# Design review: an antibody Fv against a Chloroflexota DUF3052 protein

Target, a DUF3052 domain-containing protein from Chloroflexota: MDEKSFVKLGIKEHSSVLVFSPPEIVVQDISNMTLPSGSKISYIPNDLFDIALIFVRNQLDVLELAAASVAALKRGGNLWFAFPAKGSRLETDLSESVGWATLVDSGWSKKEYFDLNNGWTAIKFTEPRI

Starting Fv: VH: QVQLQESGPGLVKPSETLSLTCTVSGFSISDYYWHWVRQAPGKGLEWLGVISGKGYTYYNTPFTSRLTISVDTSKNQFSLKLSSVTAADTAVYYCARLGNSGDDHWGQGTLVTVSS VL: EIVLTQSPDFQSVTPKEKVTITCRASQSVNSNLHWYQQKPDQSPKLLIKHASTLQSGIPSRFSGSGSGTDFTLTINSLEAEDAATYYCQQMFSQPETFGQGTKLEIK

This is the structural model for those sequences.
């Protein structure tokens, strides 16, 4: 995970960012990055955030973490879930198309995805349109 | 200007429920995360838990069976209830707005004494 | 949960001296460590957020450093009004935790 990934996630100057349940390597990558000026990273849902990136390993994680993650997102904020990429050493019952019913049934729409590297794929969700 | 003010009984009998309210002015309670922290006389600060303006909670481990934090958006207030209190629950109780960035805001604190 | 251990517990200090207070975390908290000052009968006051970010209205004699597990609060030229108890706090992992406190007194 690198600074180019941050740009794709929508992180910019003065962003408040939640990175929830990350693997240790992602925490290390972030600690070695030069962050946009005034941006702040939290690893717990202790505020409202402009961007939330939630690491989930299976469908149980989605069920357990989705509500707290959504509650921590500012209106209009970017909601991302990272899950094990195809070919990763981690077995998963998630894919780009499978495992997101909790979010979809709550009115969230899958929008886009990209490779976060280190064996993870990030998928973006957007709130229902009026 | 943001202000937080604790209110509630200063004396609670053992085995009863300690109940406190924090009244928030200056901002909408639904937009932030709200904390309870306590301090026993002569001791350090102890984090009790947090509630979001949308009602998401997290409680410190020793309190998960006894602590309830709630929010009332119509009154712009959040509350603490701690059941089955003992003398060990005697403390100054603070409500606070703490966050990932920006300034913190603390109430003045209120002493609650647990005694017969 | 993450335990924060401060050192020293107590220090008697002379005005104008440099004072250093340490906070050690039982596991990494990256930069999600904050410093508070508490004077007798007052609420805690935030001094430093995210290890090194000095808060608005806090005198420049206060500074913070460190990341991971080892953190330092420094008062470069102590003033009499700095007599207080100082706490570190981590907001990296829930439950959030405070250090046990460091009391500074004037000689």
């Amino acid at each position: 995970m690198d600074e180019k990934s941050f740009v794709k996630l929508g992180i910019k100057e003065h962003s408040s960012v939640l990175v929830f349940s990350p693997p240790e390597i992602v925490v290390q990558d972030i600690s070695n990055m030069t962050l946009p000026s005034g941006s702040k990273i939290s690893y717990i849902p202790n505020d409202l955030f402009d961007i939330a990136l939630i690491f989930v390993r299976n469908q149980l994680d989605v069920l357990e973490l989705a509500a707290a993650s959504v509650a921590a997102l500012k209106r209009g904020g970017n909601l991302w879930f990272a899950f094990p990429a195809k070919g990763s050493r981690l077995e998963t019952d998630l894919s780009e198309s499978v495992g997101w019913a909790t979010l979809v049934d709550s009115g969230w729409s899958k929008k886009e995805y990209f490779d976060l590297n280190n064996g993870w794929t990030a998928i973006k969700f957007t709130e229902p349109r009026i | 200007q943001v202000q937080l003010q604790e209110s509630g009984p200063g004396l609670v009998k053992p085995s009863e429920t300690l109940s406190l309210t924090c009244t928030v002015s200056g901002f909408s309670i639904s937009d932030y995360y709200w904390h309870w922290v306590r301090q026993a006389p002569g001791k350090g600060l102890e984090w009790l838990g947090v509630i979001s303006g949308k009602g998401y909670t997290y409680y410190n481990t020793p309190f998960t069976s006894r602590l309830t934090i709630s929010v009332d958006t119509s009154k712009n207030q959040f509350s603490l209830k701690l059941s089955s209190v003992t003398a060990a629950d005697t403390a100054v109780y603070y409500c606070a707005r703490l966050g990932n960035s920006g300034d913190d805001h603390w109430g003045q604190g209120t002493l609650v004494t647990v005694s017969s | 949960e993450i335990v924060l251990t401060q050192s020293p517990d107590f220090q008697s200090v002379t005005p104008k001296e440099k004072v250093t207070i340490t906070c050690r975390a039982s596991q990494s908290v990256n930069s999600n460590l904050h410093w508070y000052q508490q004077k007798p009968d007052q609420s805690p006051k935030l001094l430093i957020k995210h290890a090194s970010t000095l808060q608005s209205g806090i005198p420049s004699r206060f500074s913070g450093s460190g990341s991971g597990t080892d953190f330092t609060l420094t008062i470069n030229s102590l003033e009499a009004e700095d007599a207080a108890t100082y706490y570190c706090q981590q907001m990296f992992s829930q439950p959030e935790t405070f250090g046990q406190g460091t009391k500074l007194e004037i000689k």

Binder residues carry the prefix H: for the heavy chain or L: for the light chain, and target residues have no prefix. Numbering is sequential along each chain and follows no antibody scheme. All structures and binding outcomes are computed, and none has been checked by experiment.

The site centres on a target loop, Y43 to F49, where the largely nonpolar Y43, I44 and P45 lead into the polar N46 and acidic D47. Around it lie strand residues K40 to S42 and helical surfaces bearing V27, S31 and several alanines.

In the starting design, H:Y33 lies against the loop, H:N100 reaches both loop and strand, and CDR-L3 covers V27, Y43, I44 and N46. Each mutant is compared with its parent, the best design up to that point.

## 1. H:N100S

In predicted binding, H:N100S is a large step backward from the parent. The asparagine in CDR-H3 hydrogen-bonds to S16 and the K40 backbone while resting against K40, S42, D47 and F49. With serine, the binder cannot be placed reliably on the target. Serine is also polar, but it is probably too short to span the same partners, and it lacks the amide's separate donor and acceptor. The edit is dropped.

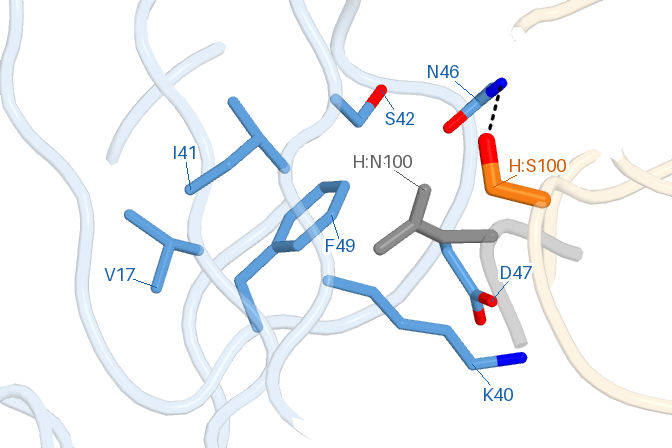
H:N100S near K40, S42, D47 and F49, with the old side chain in gray, the new one in orange and target residues in blue. Dashes in these pictures mark polar contacts in a single prediction; the text follows the consensus of the predictions, so the two can differ.

## 2. H:Y33I

For H:Y33I, the computed call is far worse. The CDR-H1 tyrosine lies across P45, N46, D47 and A72, whereas the mutant has no dependable binding pose. A flat ring suits the surface of a proline, and a shorter, branched isoleucine probably cannot cover the same ground. Hydrophobicity alone seems insufficient, and the tyrosine stays.

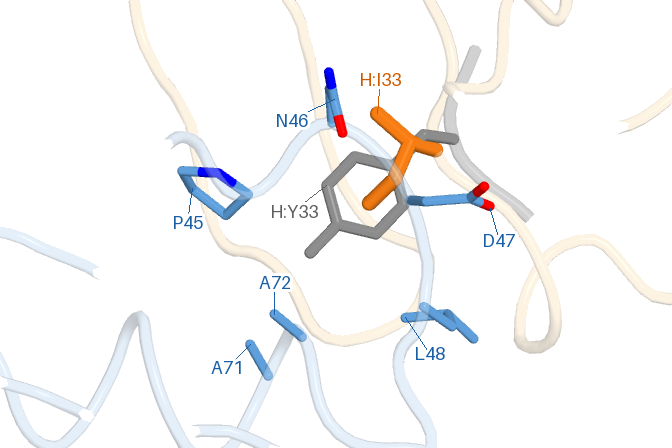
H:Y33I beside target residues P45 to L48, A71 and A72.

## 3. L:Q94V

The expected effect of L:Q94V on affinity is strongly detrimental. This CDR-L3 glutamine rests against I44. Valine might seem a natural partner for isoleucine, yet the mutant yields no trustworthy complex. It may lack the reach, or its branching near the backbone may disturb the binder's loop. The parent is kept.

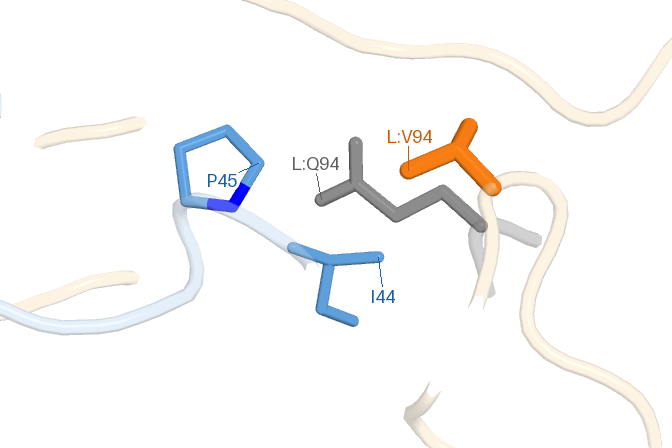
L:Q94V with target residues I44 and P45.

## 4. H:Y33E

Engagement of the target by the H:Y33E mutant is predicted to wane sharply. The ring that covers P45 to D47 and A72 is gone, and no credible pose emerges. Glutamate offers less packing surface and would put a negative charge near D47, either of which could contribute. The edit is discarded.

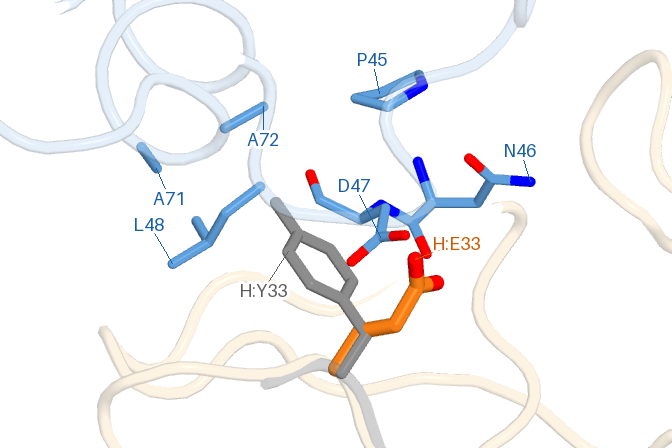
H:Y33E laid onto the parent's pose, near P45, N46, D47 and A72.

## 5. H:D31Y

Once H:D31Y is made, the modelled interaction is severely undermined. The CDR-H1 aspartate only grazes L48, yet with tyrosine the binder's placement becomes uncertain. So light a contact does not explain so large a loss. The starting design remains the parent.

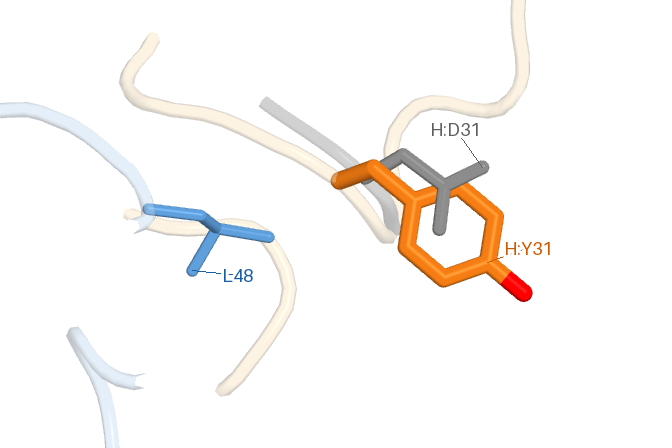
H:D31Y laid onto the parent's pose, next to L48.

## 6. H:S101R

Swapping in H:S101R is predicted to make the Fv a stronger binder. The CDR-H3 serine hardly reaches S16, K40 or D47, while arginine lies against D47 and forms a salt bridge with it. That pairing plausibly outweighs the cost of bringing a positive charge close to K74.

Elsewhere, H:K54 gains a hydrogen bond to the L73 backbone, H:N100 loses its packing with D47 and F49, and L:H50 leaves K40. The edit is carried forward in the new parent.

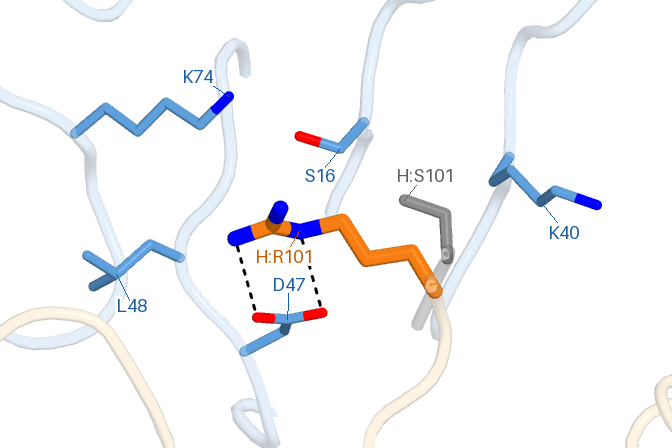
H:S101R among target residues S16, K40, D47, L48 and K74.

## 7. H:Y33H and L:E96V

In terms of predicted binding, H:Y33H with L:E96V falls far behind the parent. Before the edits, H:Y33 covers P45 to D47 and A72, and L:E96 in CDR-L3 touches I44. Afterwards the complex is too uncertain for contacts to be read. Both replacements are smaller and may leave gaps, but this mutant cannot separate their effects. Neither is kept.

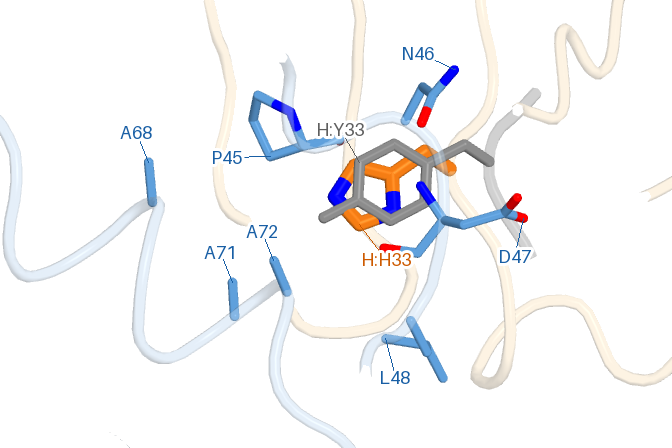
H:Y33H with target residues P45 to L48, A68, A71 and A72.

## 8. L:Q94Y

The prediction for L:Q94Y is better than for the parent. Tyrosine retains the glutamine's contact with I44 and adds a hydrogen bond to the P45 backbone. Its combination of reach, packing surface and a polar tip may supply what valine could not.

CDR-H2 also settles differently: H:Y56 gains A67 and A71, and H:Y58 meets P45. In exchange, H:Y33 loses A72, L:E96 loses I44, and the bond from H:K54 to L73 disappears. L:Q94Y joins H:S101R in the parent.

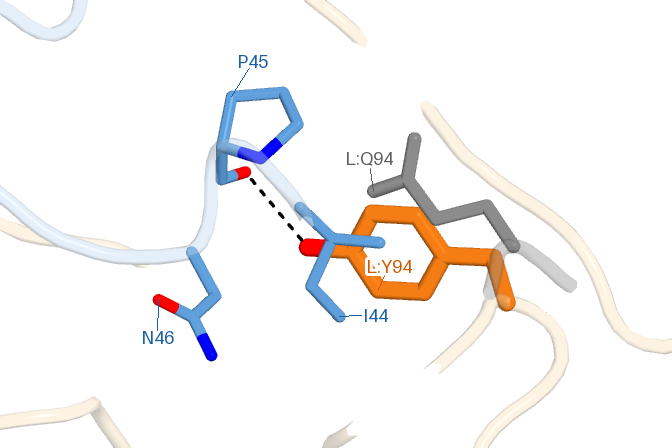
L:Q94Y alongside I44, P45 and N46.

## 9. L:N32H and L:M91L

The joint effect of L:N32H and L:M91L on computed affinity is beneficial. In CDR-L1, asparagine only brushes I41 to Y43, whereas histidine sits against Y43, a reasonable pairing of rings. In CDR-L3, methionine's packing against N46 gives way to marginal leucine contacts with I44 and N46.

H:N100 now hydrogen-bonds to N46 and does not pack against D47 or F49, while L:N30 moves its hydrogen bond from Y43 to S31. L:Y94 also adds packing against P45. The histidine has the more visible new contact, but neither edit can be credited alone. Both are carried forward.

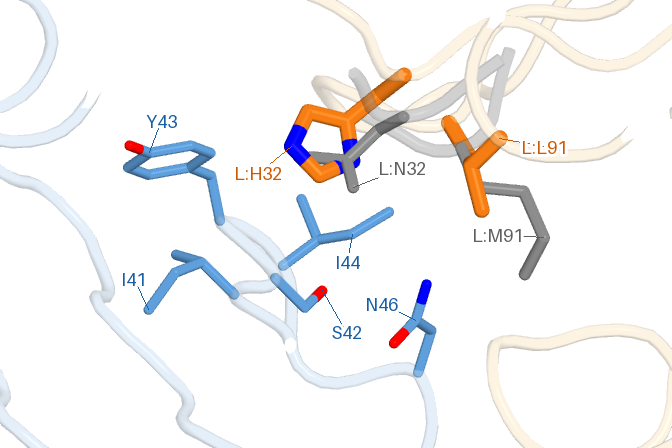
L:N32H and L:M91L near target residues I41 to I44 and N46.

## 10. H:Y33M and L:L91S

With H:Y33M and L:L91S, modelled engagement of the target weakens. Methionine keeps the tyrosine's contacts with P45 to D47 and adds L48 and A72. Serine, like leucine, merely skims I44 and N46, and L:Y94 gains contact with N46.

However, H:Y56 loses A68, and hydrogen bonds disappear between H:N100 and N46 and between the H:R101 backbone and D47. The wider reach of a flexible side chain may be a poor substitute for a ring, though the serine could share the blame. The parent stands.

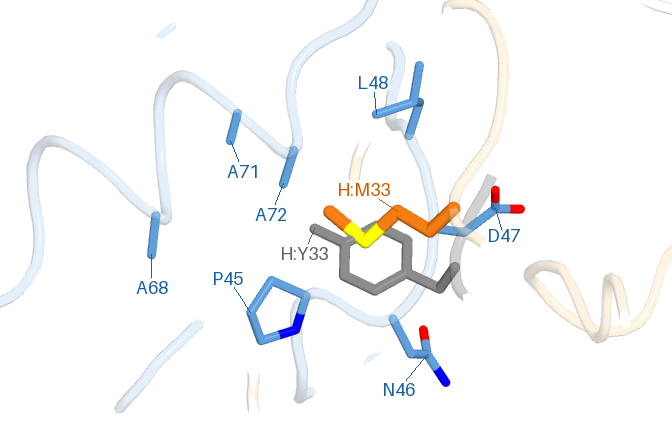
H:Y33M beside P45 to L48, A68, A71 and A72.

## 11. H:Y56F

After H:Y56F, the predicted interaction is about as strong as in the parent. Phenylalanine stays against A67 and A68 but loses A71, so the hydroxyl appears dispensable on this alanine-rich helix.

The hydrogen bonds from H:N100 to N46 and from the H:R101 backbone to D47 vanish here too, which suggests that their loss alone does not explain mutant 10. With no clear gain, the parent keeps its tyrosine.

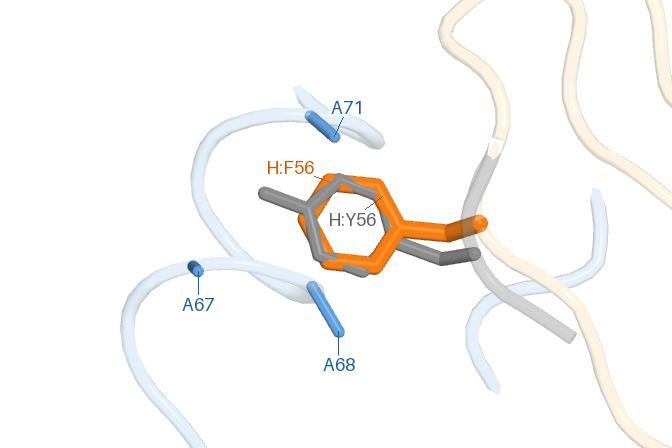
H:Y56F with target residues A67, A68 and A71.

## 12. L:E96V

Introducing L:E96V is expected to leave the Fv a weaker binder. In the current parent the glutamate again rests against I44, while valine makes no lasting target contact. Length seems to matter more here than hydrophobicity.

The loss is milder than in mutant 7, hinting that H:Y33H contributed there, although the parents differ. The edit is not retained.

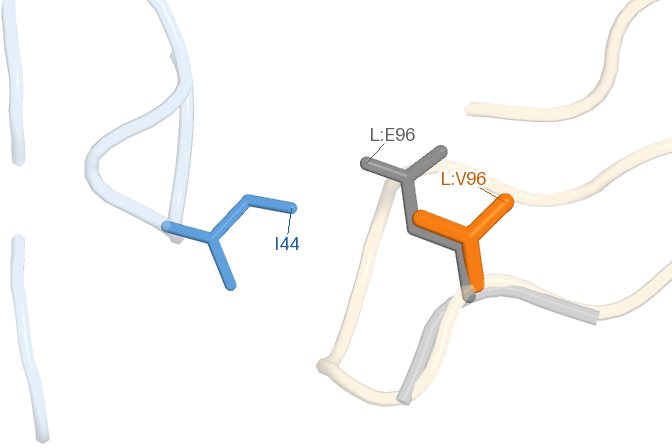
L:E96V next to target residue I44.

## 13. L:F92R and L:Y94R

For predicted binding, L:F92R with L:Y94R is a major setback. L:F92 touches both V27 and Y43, but its arginine replacement keeps only Y43. L:R94 reproduces the tyrosine's packing against I44 and P45 and its bond to the P45 backbone. Elsewhere, H:Y58 loses P45 and L:N30 loses its bond to S31.

Much of the contact pattern survives, so the penalty may come from placing charges against a largely nonpolar patch with no acidic partner among their contacts. The share of each edit is unknown, and both are dropped.

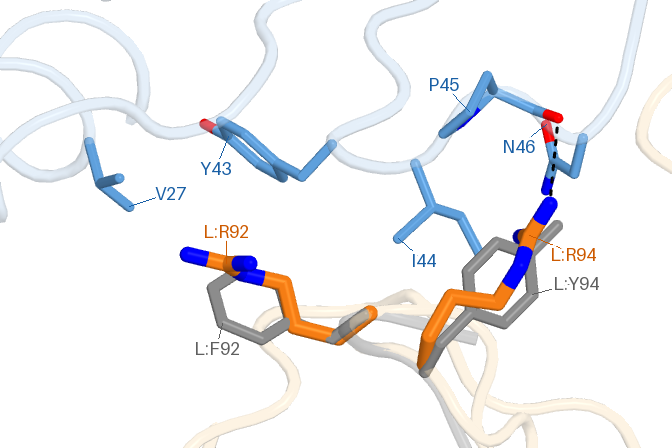
L:F92R and L:Y94R near V27 and Y43 to N46.

## 14. H:Y33F and L:H32N

The computed verdict on H:Y33F with L:H32N is worse than the parent. Phenylalanine keeps P45 to D47 and extends to L48, A71 and A72. The restored L:N32 gives up histidine's packing against Y43 for a hydrogen bond to the I41 backbone.

H:Y56 trades A67 and A71 for P45, H:Y58 loses P45, and L:H50 regains K40. The rearranged CDR-H2 contacts or the lost Y43 packing could be responsible, so this does not establish that the H:Y33 hydroxyl is essential. Neither edit is adopted.

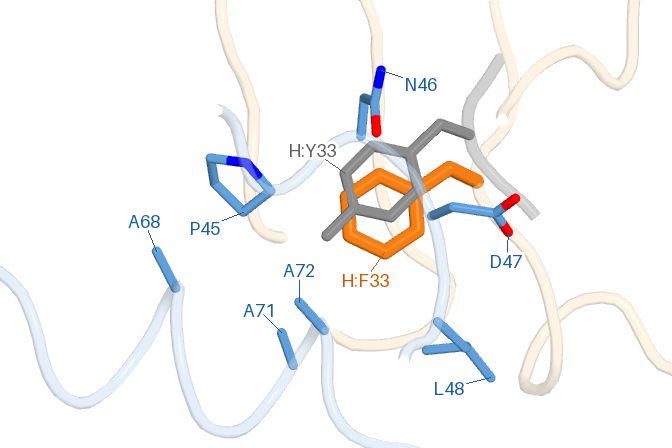
H:Y33F among P45 to L48, A68, A71 and A72.

## The final design and what the target wants

The best design is mutant 9, which carries H:S101R, L:N32H, L:M91L and L:Q94Y. It is predicted to bind far better than the start, and its interface is modelled with confidence.

Final Fv: VH: QVQLQESGPGLVKPSETLSLTCTVSGFSISDYYWHWVRQAPGKGLEWLGVISGKGYTYYNTPFTSRLTISVDTSKNQFSLKLSSVTAADTAVYYCARLGNRGDDHWGQGTLVTVSS VL: EIVLTQSPDFQSVTPKEKVTITCRASQSVNSHLHWYQQKPDQSPKLLIKHASTLQSGIPSRFSGSGSGTDFTLTINSLEAEDAATYYCQQLFSYPETFGQGTKLEIK

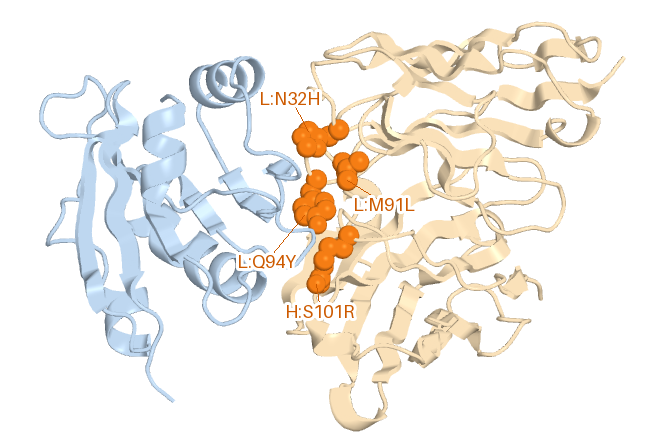
The whole final complex, with the target in pale blue, the binder in pale orange and side chains that differ from the start as orange spheres.

The predictions favor rings along Y43 to P45. L:F92 covers V27 and Y43, L:H32 also meets Y43, and L:Y94 spans I44 and P45 while bonding to the backbone. H:Y33 and H:Y58 add further cover for P45. The gain with L:H32 is seen only together with L:L91. On the alanine-rich helix, either tyrosine or phenylalanine serves at H:56, with H:K54 bonding to the A71 backbone nearby.

At the polar end of the loop, the predictions favor specific partners: asparagine at H:100 to hydrogen-bond with N46, and arginine at H:101 to pair with D47.

They disfavor shorter side chains where reach appears to count, namely serine at H:100 and valine at L:94 or L:96. They also disfavor paired arginines at L:92 and L:94, and tyrosine at H:31. H:Y33 is best left in place, since every mutant that replaces it, alone or with another edit, is predicted to bind less well, even when the replacement touches more of the target.